# A nanobody against a CBM2 domain-containing protein

The target was a CBM2 domain-containing protein from Actinomycetes.

Target sequence: MTVKNTGQSAIDGWQLTWSYPGGQRVTSAWNATVTQSGAAVVARNTDWNRAIAPGATASFGVQGSLSGNNPSPAAFALNGSVCD

Starting nanobody, numbered sequentially along the chain: EVQLVESGGGVVQPGGSLRLSCAASGFTFSNYNMYWYRQAAGIERELIAYILSNGGTDYVDSVKGRFTISRDNSENTMYLQMNSLRAEDTGLYYCARYSSSGTNVVIPGRPPSHWGQGTLVTVSS

Modelled complex:
Amino acid sequence: MTVKNTGQSAIDGWQLTWSYPGGQRVTSAWNATVTQSGAAVVARNTDWNRAIAPGATASFGVQGSLSGNNPSPAAFALNGSVCD
Amino acid sequence: EVQLVESGGGVVQPGGSLRLSCAASGFTFSNYNMYWYRQAAGIERELIAYILSNGGTDYVDSVKGRFTISRDNSENTMYLQMNSLRAEDTGLYYCARYSSSGTNVVIPGRPPSHWGQGTLVTVSS
Repeated sequence: MTVKNTGQSAIDGWQLTWSYPGGQRVTSAWNATVTQSGAAVVARNTDWNRAIAPGATASFGVQGSLSGNNPSPAAFALNGSVCD
Repeated sequence: EVQLVESGGGVVQPGGSLRLSCAASGFTFSNYNMYWYRQAAGIERELIAYILSNGGTDYVDSVKGRFTISRDNSENTMYLQMNSLRAEDTGLYYCARYSSSGTNVVIPGRPPSHWGQGTLVTVSS
């Protein structure tokens, strides 16, 4: 998963949030600290990828388990702001 | 009701130029990032360029230097100037918008929620 800072200010420390609609569960993650409560998922930066300059990206991965379908989350928010 | 209407497609020879327009209505155009996608026969729609509400632009490598995206917020219209057209540029061209305004973060690979009808561009000799 990749997020791109399209704003004009640097991001210093990031938290990406989303909700899994289909009962998906995170089982492992890399390049982020990931927690899950029910359908709600929070991915937080590591010490070394906390900065995202204007025009730059941050990438992290999650692996999860399914029971049936794998529908996409309806929306993502970074530091509480909805992403495109 | 959000409406996006593309125009300006047509038939052109390789090396030719076309200018596409996307007329927008039903929302505050100046607050939204706007996107151009294209779809060749038998493949999924692919993002080719976007223009942010603040005017910032980006392009996929295959069109960099040949295509220029722009917007006119007073006319609620986005444009795509396509120069040096090649046969592989043939396809339906869509303008698109995501559901939220004022965003400063893009997640590549998420499809937009609002689409125009598309305008056909055919590049053939």

Nothing was measured in the laboratory; every structure and effect on binding is a model's prediction.

## The CDR2 contact with target K4

Round 1 made the edit Y50T in the binder's CDR2, where tyrosine hydrogen-bonded to target K4. The variant ranked about the same, and the starting design remained the current lead. Threonine made no lasting contact, suggesting that this hydrogen bond was dispensable.

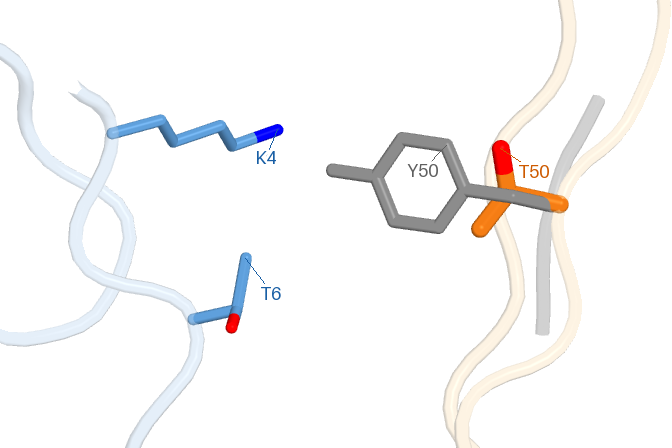
Y50T near target K4 and T6, with the old side chain gray, the new one orange and target residues blue. Each close-up shows one of several predicted models, with close polar atoms joined by dashes; the description keeps to bonds found in a majority of the models.

## CDR3 along the target's first strand

Round 2 combined T103N and N104L. Binder T103 touched target V82 and hydrogen-bonded to D84, while the backbone of binder N104 paired with target T6 and G7. The calculation strongly disfavored the pair. No reliable binding geometry emerged, and neither edit could be blamed alone.

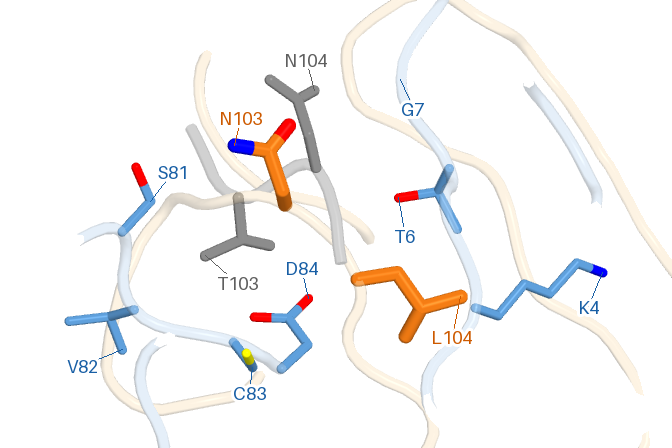
T103N and N104L, laid onto the earlier pose near target T6, G7, V82 and D84.

Round 3 tested P108Y, replacing a proline that rested against target T2. The variant was predicted to bind far more tightly and became the current lead. Tyrosine lay against target T2 and K4 and formed a backbone hydrogen bond with T2. It supplied a backbone NH that proline lacks, although its particular side chain probably mattered too.

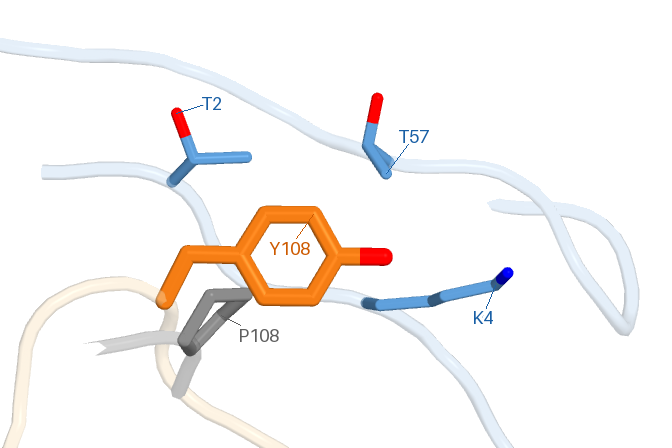
P108Y beside target T2, K4 and T57.

## Around target D84

Round 4 paired N33Y and Y35N in CDR1, where both original residues hydrogen-bonded to target D84. The variant ranked far worse and could not be placed with confidence. Exchanging a small side chain and a large one may have misaligned the donors around the aspartate.

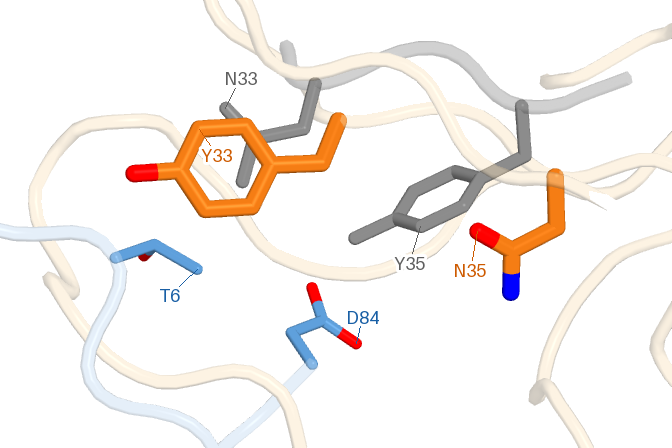
N33Y and Y35N near target T6 and D84.

Round 5 introduced S101P at a CDR3 serine with no persistent target contact. The modelled interaction became much weaker. Proline also stayed clear, but binder T103 traded its contacts with target D84 for a bond to that residue's backbone and contacts with T6 and V82. Proline may have bent this version of the loop unfavorably.

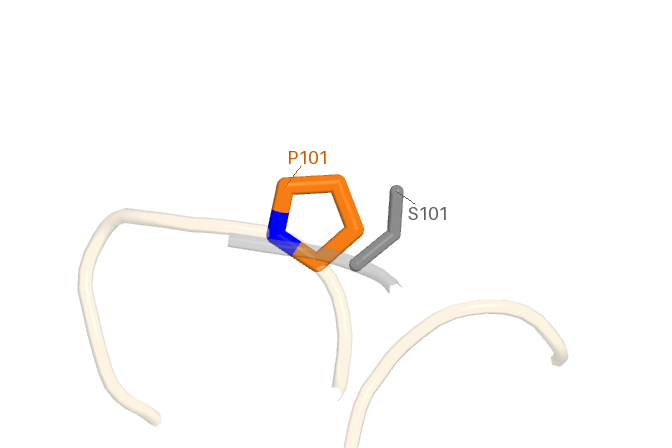
S101P, with no target residue near enough to draw.

Round 6 combined Y98D, I107R and R110Y. Binder Y98 touched target D84; I107 nestled against target V3, F76 and C83 and paired with the D84 backbone; R110 lay on target F76 and bonded to the A74 and C83 backbones. The set was expected to hurt greatly, and gave no dependable pose. An acid beside an aspartate and a charge in a hydrophobic patch were both plausible causes.

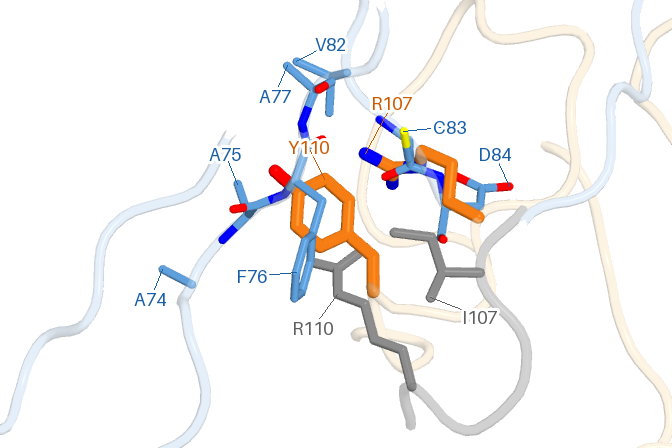
I107R and R110Y, laid onto the earlier pose near target A74, F76, C83 and D84.

## The strand edge from target T2 to T6

Round 7 made Y108F, removing the hydroxyl from the tyrosine lying against target T2 and K4. Predicted binding was far weaker. Phenylalanine kept both the packing and the backbone bond, and binder I107 gained contact with target L16. The hydroxyl therefore seemed important, though the contacts did not reveal why.

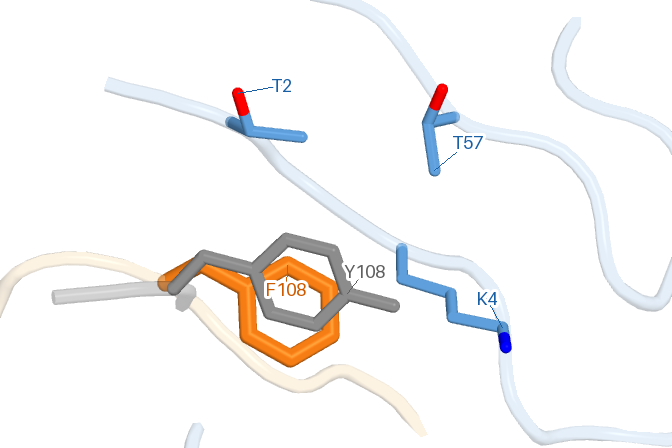
Y108F beside target T2, K4 and T57.

Round 8 brought together L52I, T103K and V106R. Binder L52 touched target T6, T103 bonded to target D84, and V106 paired with the target K4 backbone while touching K4, T6 and D84. The variant ranked far worse. Isoleucine and lysine only grazed the target, while arginine kept the backbone bond and D84 contact. New hydrogen bonds from binder S100 and G102 apparently could not offset looser packing.

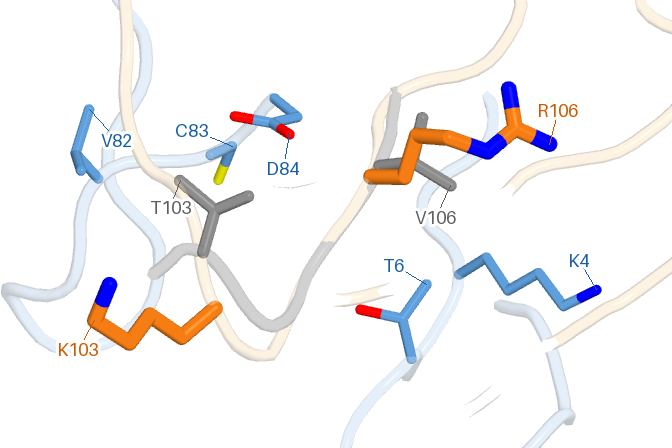
V106R and T103K among target K4, T6, V82 and D84.

Round 9 paired G102Y, at a glycine without stable target contact, with V106I, at the valine touching target K4, T6 and D84. The calculation favored the pair, which became the current lead. Isoleucine kept the K4 backbone bond and T6 packing, and tyrosine found no regular partner. The contacts did not explain the gain, which could belong to either edit or both.

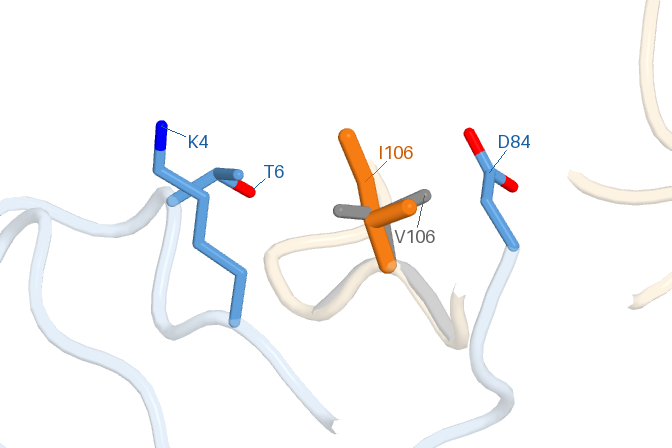
V106I beside target K4, T6 and D84.

Round 10 combined N54S, T103P and Y108I. Binder N54 brushed target Q8, T103 touched target C83 and bonded to D84, and Y108 covered target T2 and K4. The modelled interaction weakened sharply. Serine made no lasting contact, proline lost the D84 hydrogen bond, and isoleucine retained tyrosine's contacts. Losing the tyrosine probably contributed, given round 7.

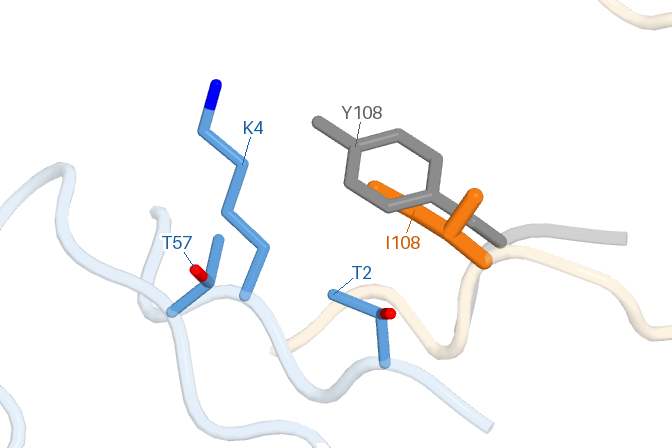
Y108I beside target T2, K4 and T57.

Round 11 tried Y50R at the tyrosine that hydrogen-bonded to target K4. The edit was strongly disfavored, and no convincing complex was modelled. Since threonine had been tolerated, the likely problem was a long, positively charged side chain beside the lysine.

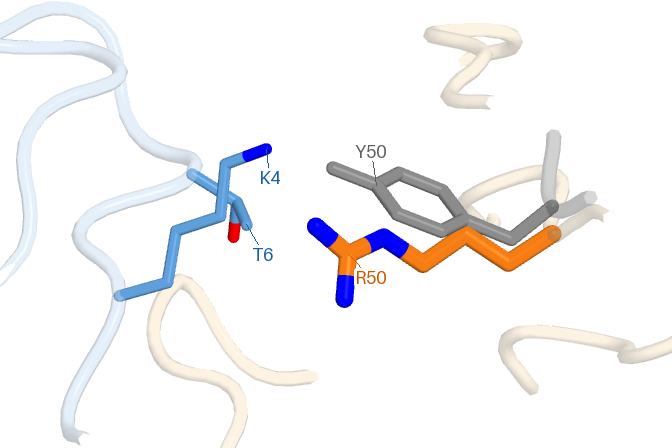
Y50R near target K4 and T6.

## The surface around target L78 and C83

Round 12 made V105N, where valine sat against target L78 and C83 and paired with the D84 backbone. The variant was predicted to bind much more weakly. Asparagine kept these contacts and added a backbone bond to target T6, while binder T103 lost its bond to target D84. Burying a polar amide against nonpolar neighbors was probably costly.

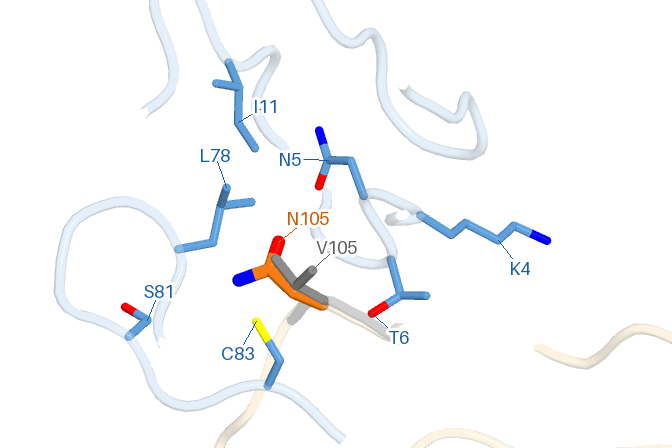
V105N among target T6, I11, L78 and C83.

Round 13 combined N33R, Y98K and R110Y. Binder N33 and Y98 both contacted target D84, while R110 lay on target F76 and bonded to the A74 backbone. The set ranked far worse, with no trustworthy pose. Added positive charge near the aspartate apparently could not replace the original fit, though no edit was isolated.

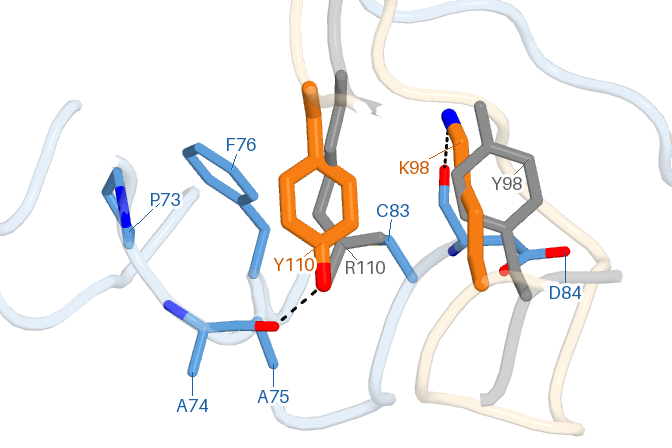
R110Y and Y98K near target A74, F76, C83 and D84.

## Around target T6 and G7

Round 14 tested I106D, replacing an isoleucine that touched target T6 and paired with the K4 backbone. The calculation heavily disfavored it and left the binding geometry uncertain. Aspartate offers little nonpolar surface, suits strands poorly and may have been repelled by nearby target D84.

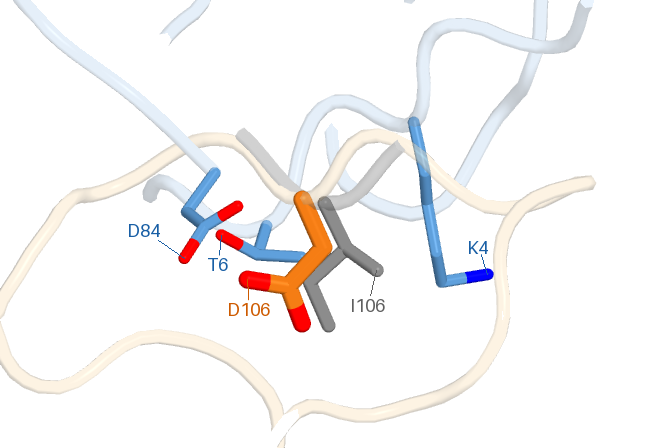
I106D beside target K4, T6 and D84.

Round 15 paired Y102I, at a position without steady contact, with N104Y, where the backbone bonded to target T6 and G7. The variant ranked worse. Isoleucine stayed clear of the target, and tyrosine still touched G7 but lost the backbone bond to it. Binder T103 also switched its hydrogen bond from target D84 to the V82 backbone, suggesting a less favorable loop shape.

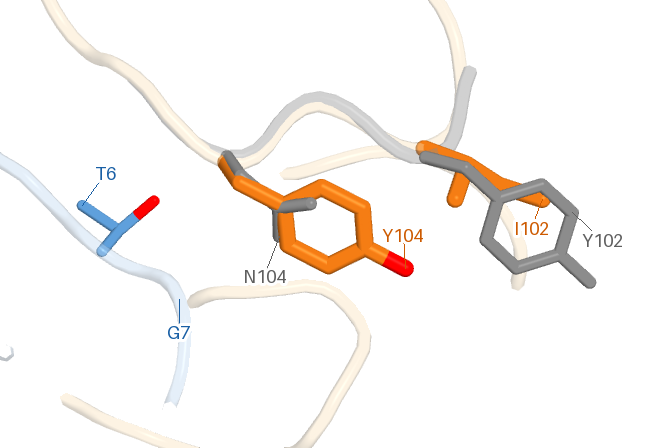
N104Y and Y102I with target T6 and G7.

Round 16 combined N33R, L52I and V105Y. The original residues contacted target D84, T6 and the L78–C83 pair, respectively. The edits were expected to hurt severely, and the nanobody had no reliable placement. Tyrosine may have overfilled valine's space, although both other edits had also appeared in disfavored sets.

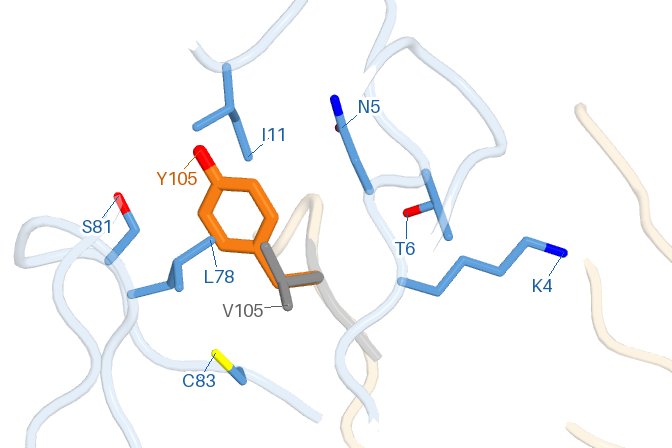
V105Y among target T6, I11, L78 and C83.

Round 17 combined S100A, S101P and N104H. Binder S100 touched target V82, S101 had no regular partner, and the N104 backbone bonded to target T6 and G7. The modelled interaction grew stronger, and the variant became the current lead. Alanine and histidine preserved their predecessors' contacts and proline made none, leaving the gain unexplained. Because S101P alone was strongly disfavored in round 5, its effect probably depended on the surrounding loop.

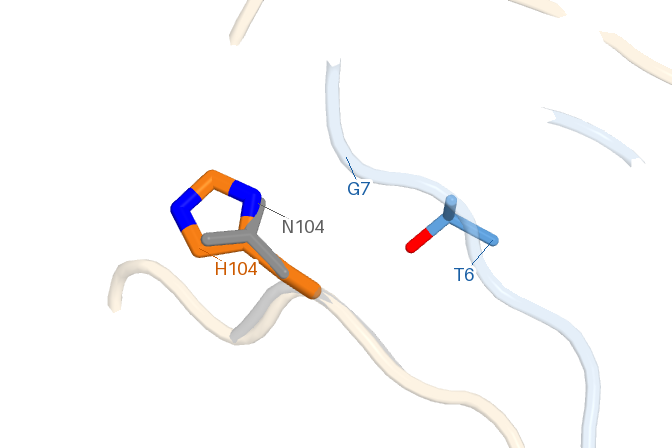
N104H beside target T6 and G7.

## The whole interface

The best design came from round 17 and carried S100A, S101P, G102Y, N104H, V106I and P108Y. It ranked far better than the start, and its interface was predicted with confidence.

Final sequence: EVQLVESGGGVVQPGGSLRLSCAASGFTFSNYNMYWYRQAAGIERELIAYILSNGGTDYVDSVKGRFTISRDNSENTMYLQMNSLRAEDTGLYYCARYSAPYTHVIIYGRPPSHWGQGTLVTVSS

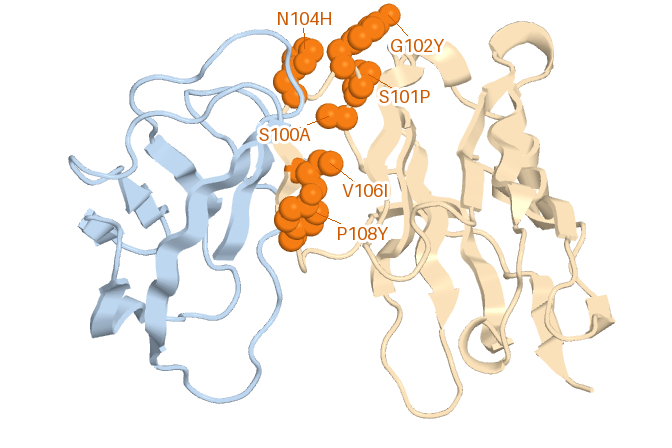
The final complex, with the target pale blue, the binder pale orange and side chains that differ from the start as orange spheres.

The predictions favor a CDR3 whose backbone, from positions 104 to 108, pairs with target T2, K4, T6, G7 and D84. Histidine or asparagine suits 104. Branched hydrophobic side chains suit 105 against target L78 and C83, 106 against target T6, and 107 against target F76 and C83. At 108, tyrosine is strongly preferred over proline or phenylalanine.

Around this core, the favored designs keep binder N33, Y35 and T103 as hydrogen-bond partners for target D84, with binder Y98 alongside. They retain binder L52 against target T6 and binder R110 against target F76. These positions were changed only in groups, and the salt bridge from binder D58 to target K4 was never tested.

The calculations argue against arginine at 50, a polar amide at 105 and an acid at 106, and they favor proline at 101 only alongside other changes in its loop.